The binder covered a largely helical patch on a glutaredoxin-like protein from Heteroscleromorpha sponges, where aromatic side chains alternated with charged ones and a strand lay at the edge. It was an antibody Fv, with heavy (HC) and light (LC) chains each numbered sequentially. All structures were modelled, and every effect on binding described here came from a calculated assessment of the interface rather than an experiment.

Target: MAARFLSSFSRQLPVLTFFTKQGGCSLCEEARTILDKYKDQFVYEEVCIDTSEGAKWYEAYKHDIPVLHINGRYLMKHRINEDKLLEALSSK

Starting design: VH: EVKLEESGGGLVQPGGSMKLSCVASGITISEYKMSWVRQSPEKGLEWVAEIDPAKFGYATHYAASVKGRFTISRDDSKSSVYLQMNNLRPEDTGIYYCTTKKDSKSGMRYWGQGTSLTVSS VL: DIVLTQSPASLAVSLGQRATISCRASESAPEDKPPLMNWFQQRPGQPPKLLIYAATNLASGVPARFSGSGSGTDFSLNIHPMEEDDTAMYFCQQYFFLPKTFGGGTKLEIK

Backbone model:
Amino acid sequence: MAARFLSSFSRQLPVLTFFTKQGGCSLCEEARTILDKYKDQFVYEEVCIDTSEGAKWYEAYKHDIPVLHINGRYLMKHRINEDKLLEALSSK
Amino acid sequence: EVKLEESGGGLVQPGGSMKLSCVASGITISEYKMSWVRQSPEKGLEWVAEIDPAKFGYATHYAASVKGRFTISRDDSKSSVYLQMNNLRPEDTGIYYCTTKKDSKSGMRYWGQGTSLTVSS
Amino acid sequence: DIVLTQSPASLAVSLGQRATISCRASESAPEDKPPLMNWFQQRPGQPPKLLIYAATNLASGVPARFSGSGSGTDFSLNIHPMEEDDTAMYFCQQYFFLPKTFGGGTKLEIK
């Protein structure tokens, strides 16, 4: 009991970072719809690259949005590959 | 031959204002990101501000030290870029360069000779 | 902001020998992007001159004795063979994150 619960607590949900922009991004909206299906499997962070808060990433990602990171590591861009997403969410 | 020529520098008191101009020839600046970079003995080279071409909505970005005080603008029909500098401080002293890059992978290939700004009482 | 630490601050190299200047970034470029690092040469009274872009690409008109390498946080500029005209200041600049930032410079001279 205690060892199983401690093992479960040590496996926190992965942090999913979604890089997007304000308005006019149909791929971003398509991606959000897919991500919402799995929202209980990750901690969601959003970085909007055309705001002052996300401007750090503007040069890197202005041609690539939407971009997805898992635990700070690049995963995919543009359209969500659900098989790859589920694999990354279950990976240890 | 590509040439960038800055003008408008000089001596100004703290709290004053100054407007720099950069005129380009030998290129069509409408396709280029335009930037201002300054240089001083104390701080070395510093990126100050930049403005995207029209296809990115003329988006602007500023160094934190100048945001709210400086405004970059462009007039592609005059092949010109401007830097309006308000509420100037002694730490804004330096040589101001106009420079260009064409795309995200390109370096800052073309540089002007610079114009000198001194902010002193 | 990304801090670029250049080393050494000053370097003296004999004619014909190899000069190596290092630039270390406080943070890596995004792993899915090329390492966008510039190297500039600056002679007294002149603007910076682009030597290397995207870490390894030689700028147009720059002699082949200049080369760049590196990835992650560690980058280098190499000059071989060293010639008299290479006496100058050298700066690295990262342009993968905003704000774009420069290294503090390295003074290179003939020994």
């Amino acid at each position: 009991m205690a060892a199983r619960f401690l093992s479960s607590f040590s496996r926190q949900l992965p942090v999913l970072t979604f890089f997007t922009k304000q308005g006019g991004c149909s791929l971003c909206e398509e991606a959000r719809t897919i991500l919402d299906k799995y929202k209980d499997q990750f901690v969601y962070e959003e970085v909007c690259i055309d705001t002052s808060e996300g401007a750090k990433w503007y040069e890197a990602y202005k041609h690539d949005i939407p971009v997805l990171h898992i635990n700070g590591r690049y995963l995919m861009k543009h359209r969500i590959n659900e098989d790859k997403l589920l694999e990354a969410l279950s990976s240890k | 031959e590509v040439k960038l020529e800055e003008s408008g520098g000089g001596l100004v008191q703290p709290g004053g204002s100054m407007k720099l101009s950069c005129v380009a020839s030998g290129i069509t600046i409408s396709e280029y990101k335009m930037s201002w970079v300054r240089q001083s003995p104390e701080k070395g080279l510093e990126w100050v501000a930049e403005i995207d071409p029209a296809k990115f909505g003329y988006a602007t970005h500023y160094a934190a030290s100048v945001k709210g005080r400086f405004t970059i603008s462009r007039d592609d029909s005059k092949s010109s870029v401007y830097l309006q500098m308000n509420n100037l401080r002694p730490e804004d002293t330096g040589i101001y360069y106009c420079t260009t890059k064409k795309d995200s992978k390109s370096g800052m290939r073309y540089w002007g000779q610079g114009t000198s700004l001194t902010v002193s009482s | 902001d990304i801090v670029l630490t250049q080393s050494p601050a000053s370097l003296a190299v004999s004619l014909g020998q190899r000069a190596t200047i290092s630039c270390r970034a406080s943070e890596s470029a995004p792993e899915d992007k090329p390492p966008l690092m510039n190297w500039f040469q600056q002679r007294p009274g002149q603007p910076p001159k682009l030597l290397i872009y995207a870490a390894t690409n030689l700028a147009s008109g720059v002699p082949a004795r200049f080369s760049g390498s590196g990835s992650g946080t560690d980058f280098s500029l190499n000059i071989h063979p060293m010639e008299e005209d290479d006496t100058a200041m050298y700066f690295c600049q990262q342009y993968f994150f905003l704000p774009k930032t420069f290294g503090g410079g390295t003074k290179l001279e003939i020994k």

Binder residues and swaps are labelled HC or LC; unlabelled residues belong to the target. Each variant was built on, and compared with, the working design, the best obtained up to that point.

## Variant 1

LC P30M+D32E+L98H replaced a proline resting on Trp57, an aspartate hydrogen-bonded to Tyr61, and a leucine lying against Tyr58 and Glu59. The combination was predicted to be strongly deleterious. No reliable binding orientation emerged, leaving the cause unresolved.

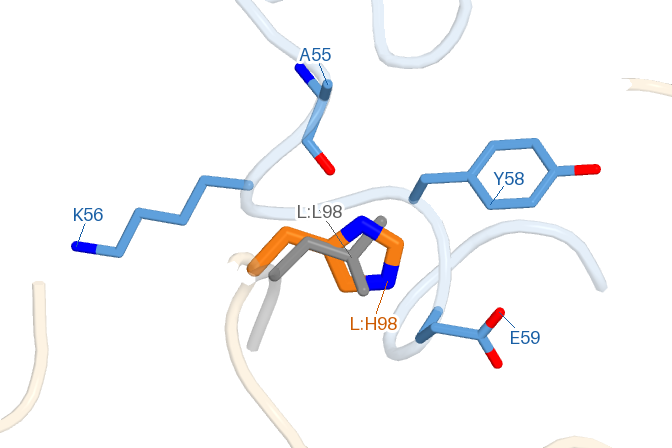
LC L98H overlaid on the earlier pose near Tyr58 and Glu59, with the old side chain gray, the new orange and the target blue. These views use one predicted model apiece and draw its polar contacts as dashes; a bond that most other predictions lack is treated as absent in the text.

## Variant 2

HC K33E+D103K was combined with LC Y95T+K100Y. HC Lys33 had paired with Glu59 while sitting near the like-charged Lys62, and HC Asp103 had no stable contact. LC Tyr95 grazed Glu59, and LC Lys100 packed against it.

The calculation favored this variant, and it became the working design. HC Glu33 now paired with Lys62, while Glu59 gained hydrogen bonds from LC Tyr100 and HC Ser104 and a salt bridge from HC Lys101. Giving both target charges partners plausibly helped, although no swap was tested alone.

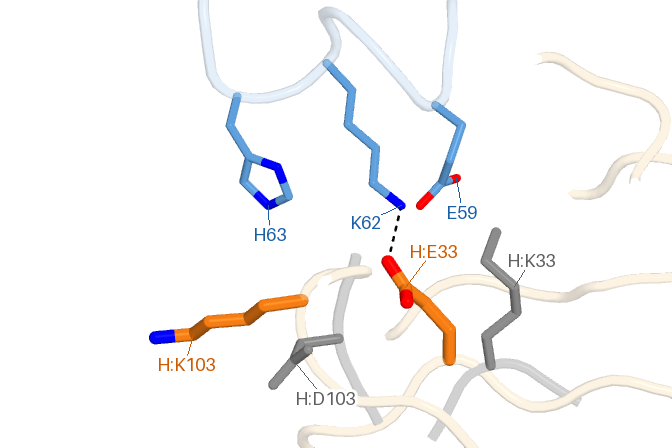
HC K33E+D103K with Glu59, Lys62 and His63.

## Variant 3

Next came HC D52E with LC T95V+L98Y. HC Asp52 had bonded to Tyr58 and Lys62, LC Thr95 brushed Glu59, and LC Leu98 lay against Tyr58 and Glu59. A much weaker binder was expected. LC Tyr98 retained its packing, but HC Glu52 lost Tyr58 and the hydrogen bond from HC Ser104 to Glu59 disappeared. Longer side chains may have displaced these polar contacts.

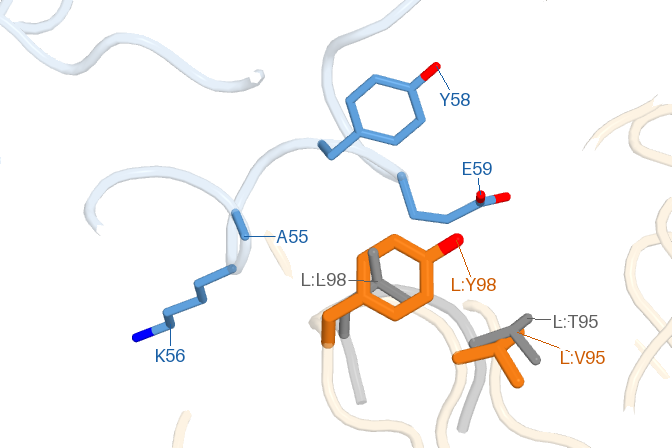
LC L98Y+T95V with Ala55, Lys56, Tyr58 and Glu59.

## Variant 4

HC P53T+G57S and LC L36A altered loop residues with no persistent target contact. They were predicted to be beneficial and were carried into the working design. The new residues also stayed clear of the target, but HC Ala59 now met Tyr58, LC Lys33 packed against Ala60, and LC Glu31 bonded to the Tyr74 backbone, while LC Pro30 loosened from Trp57. The gain was probably indirect, arising from loop positioning.

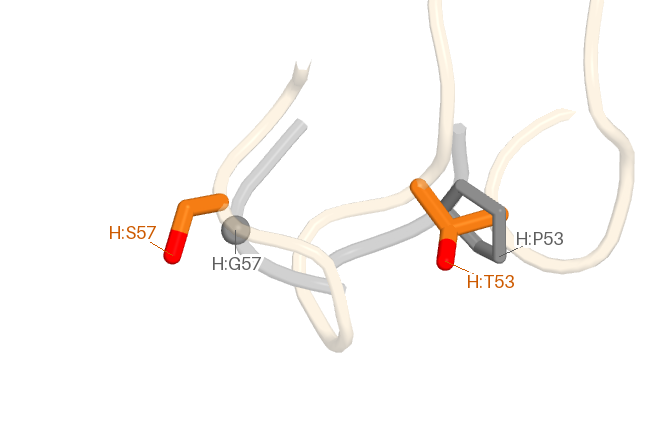
HC P53T+G57S, with no target residue near enough to draw.

## Variant 5

HC A59D accompanied LC D32S+F97V+L98Y. HC Ala59 and LC Leu98 had touched Tyr58, LC Asp32 had contacted Tyr61 and Tyr74, and LC Phe97 had covered Lys56 and Trp57. The calculation strongly disfavored the set. The complex could not be modelled with confidence, perhaps because several contacts with aromatic residues were disturbed together.

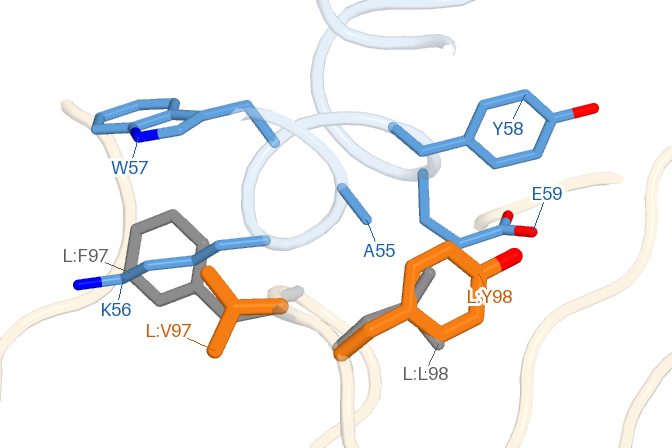
LC L98Y+F97V overlaid on the earlier pose near Lys56, Trp57 and Tyr58.

## Variant 6

HC E33D+S104T and LC D32G+F97W changed, respectively, partners of Lys62, Glu59, Tyr61 and Trp57. This variant was expected to bind far more weakly. LC Trp97 extended its packing to Ala60 and Tyr61, but HC Thr104 and LC Gly32 lost their predecessors' hydrogen bonds. Extra aromatic surface apparently did not compensate.

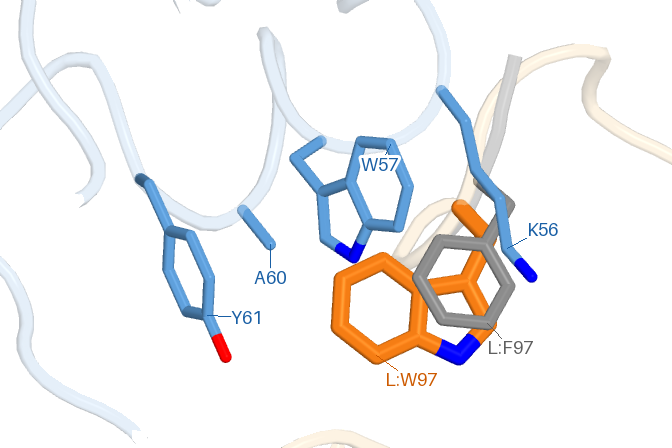
LC F97W with Lys56, Trp57, Ala60 and Tyr61.

## Variant 7

HC E33K+A59L and LC F97E restored the original lysine in place of a Lys62 partner and replaced residues packed against Tyr58 and Trp57. The predicted effect was severely deleterious. HC Lys33 again bridged to Glu59 but faced Lys62, LC Glu97 lost Trp57, and LC Glu27 no longer paired with Lys56. Charge repulsion and lost aromatic packing could both have contributed.

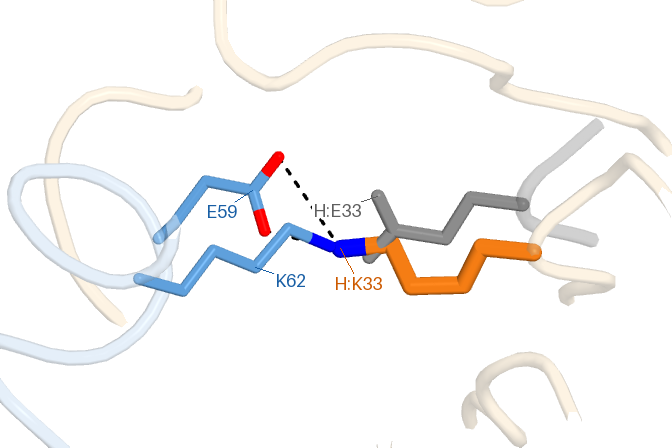
HC E33K with Glu59 and Lys62.

## Variant 8

In HC F56R+K101P with LC K33R+T95A, the outgoing HC Phe56 had covered Lys62 and His63, and HC Lys101 had paired with Glu59. LC Lys33 had bridged to Asp64, and LC Thr95 skimmed Glu59. The calculation disfavored the variant. HC Arg56 made new hydrogen bonds and LC Arg33 kept its bridge, but proline could not pair with Glu59. That loss, with reduced light-chain contact at Tyr61 and Tyr74, probably outweighed the gains.

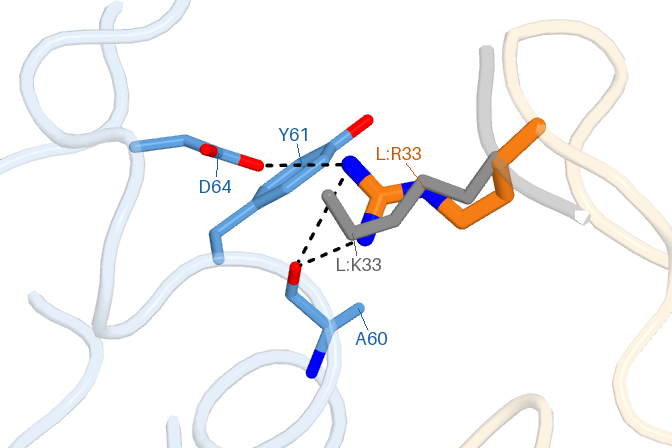
LC K33R with Ala60, Tyr61 and Asp64.

## Variant 9

HC E33I and LC E31P+D32Y removed acidic residues that had engaged Lys62, Arg73 and Tyr61, respectively. The result was expected to be a weaker binder. LC Tyr32 kept the aromatic packing and hydrogen-bonded to Asp64, but the salt bridges to Lys62 and Arg73 from the other two positions vanished, a likely cost.

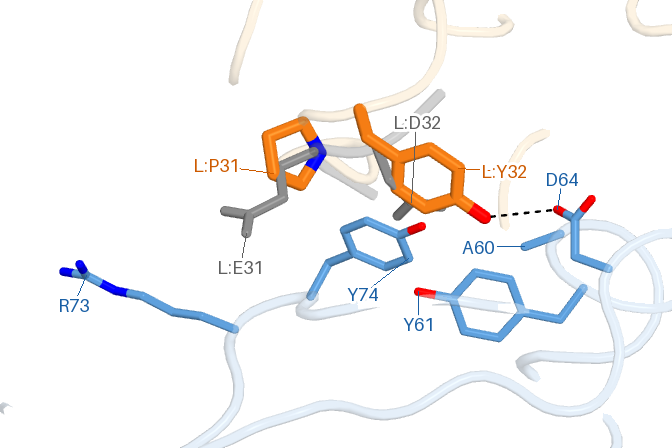
LC D32Y+E31P with Tyr61, Asp64, Arg73 and Tyr74.

## Variant 10

HC D52I+F56L and LC T95N replaced the aspartate linking Tyr58 and Lys62, the ring over Lys62 and His63, and a marginal Glu59 contact. These swaps were predicted to be deleterious. HC Ile52 packed against Tyr58, and HC Leu56 reached only Lys62. Nonpolar contact seemed a poor substitute for the carboxylate's hydrogen bond and salt bridge.

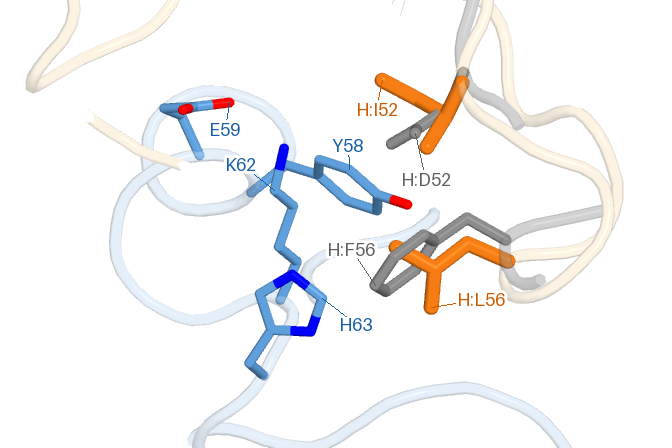
HC F56L+D52I with Tyr58, Glu59, Lys62 and His63.

## Variant 11

HC F56S+S104G and LC E27T shortened residues that had covered Lys62 and His63, hydrogen-bonded to Glu59, and paired with Lys56. The variant was disfavored by the calculation. All those interactions disappeared, probably because the smaller residues lacked the necessary reach or chemistry.

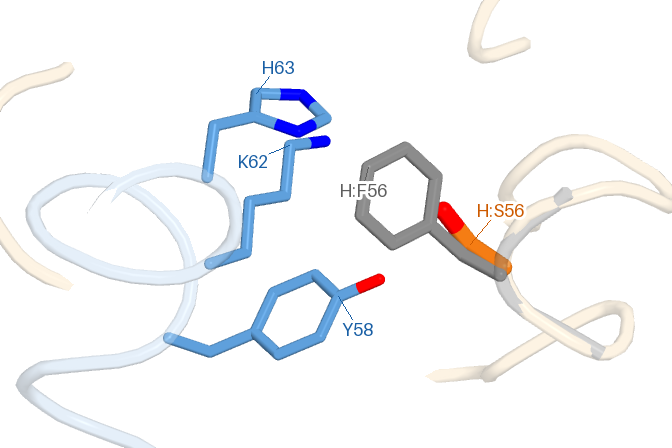
HC F56S with Tyr58, Lys62 and His63.

## Variant 12

HC D52G+F56M+A59R+S104D changed residues that together had contacted Tyr58, Glu59, Lys62 and His63. Binding was expected to be much weaker. HC Arg59 reached the Asp50 backbone and HC Met56 lay against Tyr58, but HC Gly52 and HC Asp104 made no lasting contact. The new interactions presumably could not offset those lost at Glu59 and Lys62.

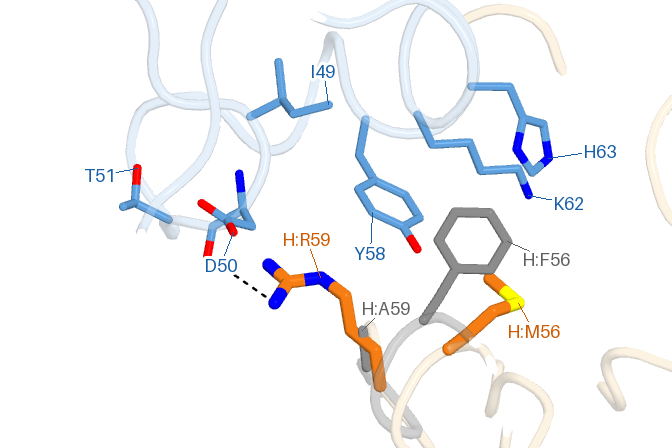
HC A59R+F56M with Asp50, Tyr58, Lys62 and His63.

## Variant 13

LC E27Y+P30I+F96Y replaced the salt-bridge partner of Lys56 and two residues that only grazed the helical surface near Ala60. The calculation disfavored this combination. LC Ile30 packed against Tyr61 and LC Tyr96 against Ala60, yet the Lys56 bridge was gone and LC Glu31 lost its packing on Arg73 and Tyr74. These peripheral losses may have dominated.

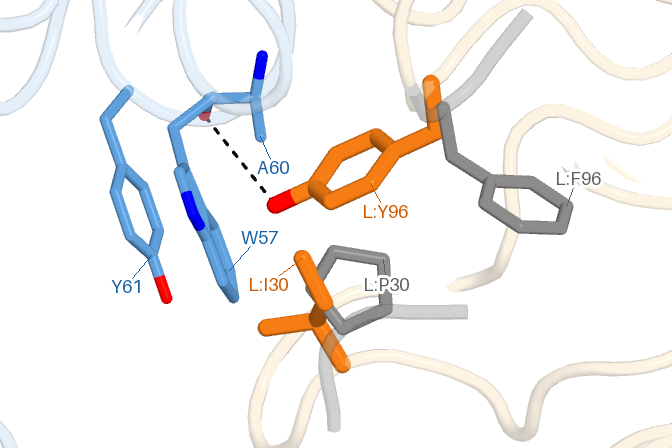
LC F96Y+P30I with Trp57, Ala60 and Tyr61.

## Variant 14

HC D52V+K101L and LC L98I replaced the charged partners of Lys62 and Glu59, along with the leucine against Ala55, Tyr58 and Glu59. The prediction was strongly deleterious. Both salt bridges were lost, and LC Ile98 kept its backbone hydrogen bond to Lys56 but left Ala55 and Tyr58. Side-chain shape may therefore have mattered alongside charge.

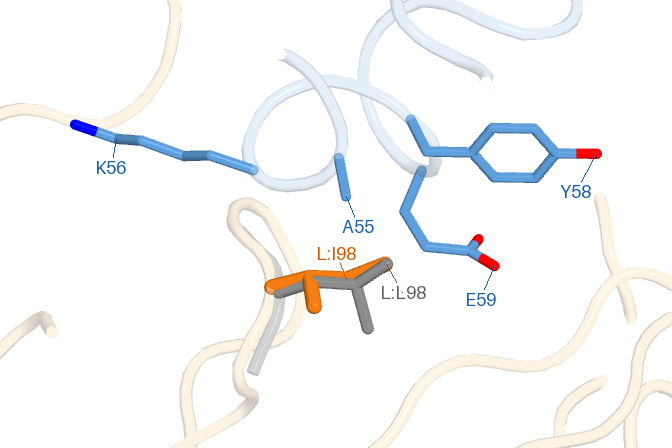
LC L98I with Ala55, Lys56, Tyr58 and Glu59.

## Variant 15

HC E33S+D52S+S104E altered both acidic partners of Lys62 and a hydrogen-bond donor to Glu59. The calculation heavily disfavored it. No dependable pose was found, but stripping Lys62 of its countercharges while placing an acid near Glu59 offered a plausible explanation.

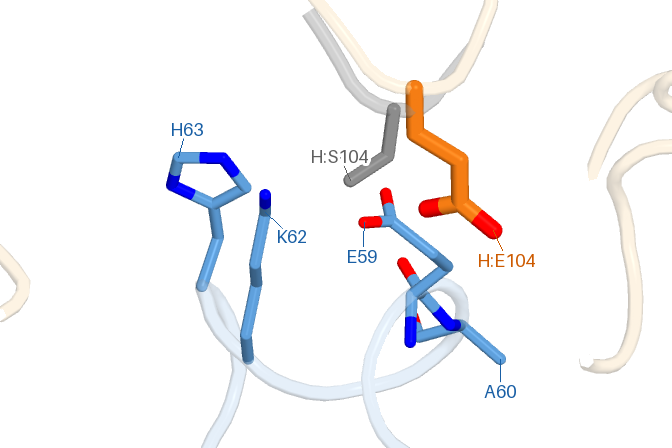
HC S104E overlaid on the earlier pose near Glu59, Ala60, Lys62 and His63.

## Variant 16

LC D32R+K33R+L98F+Y100R changed residues contacting Tyr61, Asp64, Tyr58 and Glu59, respectively. A far weaker binder was expected. The binding orientation was uncertain, so crowding by the larger side chains remained only a conjecture.

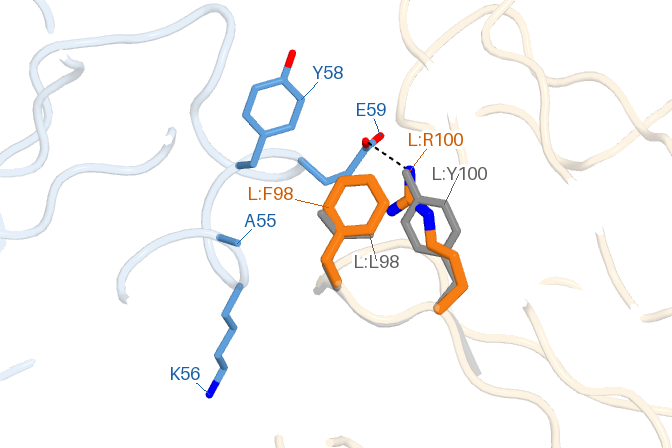
LC L98F+Y100R with Ala55, Lys56, Tyr58 and Glu59.

## Variant 17

HC F56L+S104A was paired with LC F96L+Y100K. HC Phe56 had covered Lys62 and His63, HC Ser104 and LC Tyr100 had hydrogen-bonded to Glu59, and LC Phe96 had brushed Lys56 and Ala60. The set was predicted to be neutral and was not adopted. HC Leu56 preserved the packing, LC Leu96 made a backbone hydrogen bond with Ala60, and LC Lys100 formed a salt bridge with Glu59. These gains may have balanced the lost hydrogen bonds.

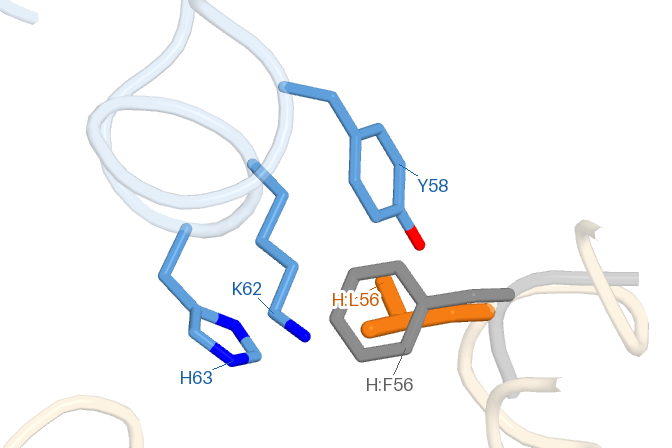
HC F56L with Tyr58, Lys62 and His63.

## Variant 18

HC S57D and LC E31D+A36Q+T56S involved only one contacting residue, LC Glu31, which had engaged Arg73 and Tyr74. Predicted binding was essentially unchanged, and the working design was retained. LC Asp31 lost Tyr74 but kept the Arg73 salt bridge, while LC Pro30 regained Trp57. Charge possibly mattered more than length at this edge.

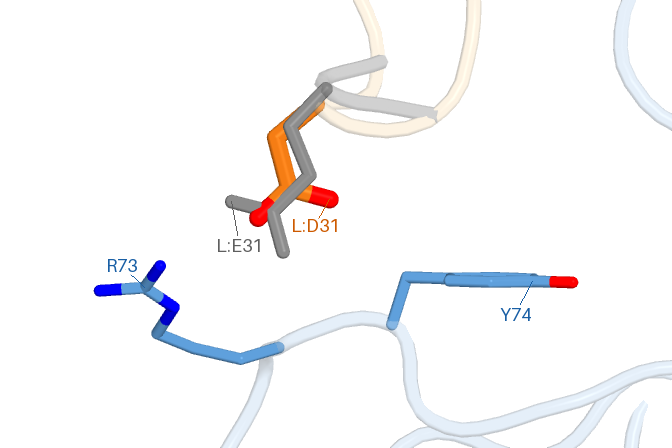
LC E31D with Arg73 and Tyr74.

## The resulting design

Variant 4 was the best overall, carrying HC K33E+P53T+G57S+D103K and LC L36A+Y95T+K100Y. Its interface was modelled with confidence, and it was expected to be a much stronger binder than the starting design.

Final design: VH: EVKLEESGGGLVQPGGSMKLSCVASGITISEYEMSWVRQSPEKGLEWVAEIDTAKFSYATHYAASVKGRFTISRDDSKSSVYLQMNNLRPEDTGIYYCTTKKKSKSGMRYWGQGTSLTVSS VL: DIVLTQSPASLAVSLGQRATISCRASESAPEDKPPAMNWFQQRPGQPPKLLIYAATNLASGVPARFSGSGSGTDFSLNIHPMEEDDTAMYFCQQTFFLPYTFGGGTKLEIK

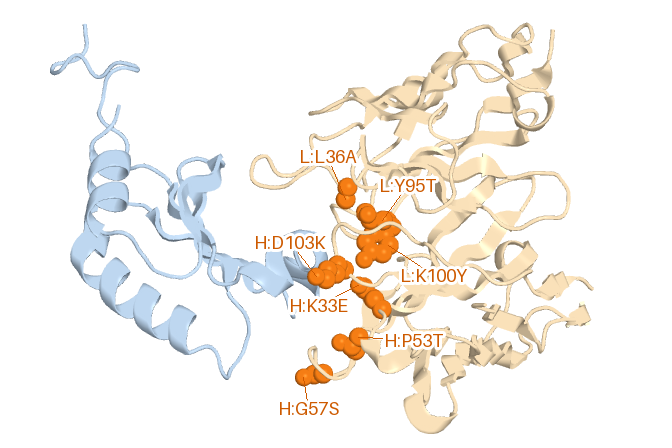
The final complex, with the target pale blue, the binder pale orange and side chains differing from the start as orange spheres.

## What the predictions favored

Because swaps always came in groups, preferences at individual positions remained inferences. The predictions favored separate partners for the neighboring charges Glu59 and Lys62. HC Glu33 and HC Asp52 supplied acids for Lys62, the latter also hydrogen-bonding to Tyr58. Glu59 was served by HC Lys101, HC Ser104 and LC Tyr100, although LC Lys100 with HC Ala104 was tolerated in one combination.

Packing rested on LC Phe97 against Lys56 and Trp57, LC Leu98 against Tyr58, and phenylalanine or possibly leucine at HC 56 over Lys62 and His63. Around the edge, the favored arrangement kept LC Glu27 for Lys56, an acid at LC 31 for Arg73, LC Asp32 against Tyr61 and Tyr74, and LC Lys33 for Asp64.

The calculations argued against trading salt bridges for nonpolar contact or placing an acid at HC 104, beside Glu59. Every variant replacing HC Asp52, LC Asp32, LC Phe97 or LC Leu98 was disfavored, even when the replacement was chemically similar.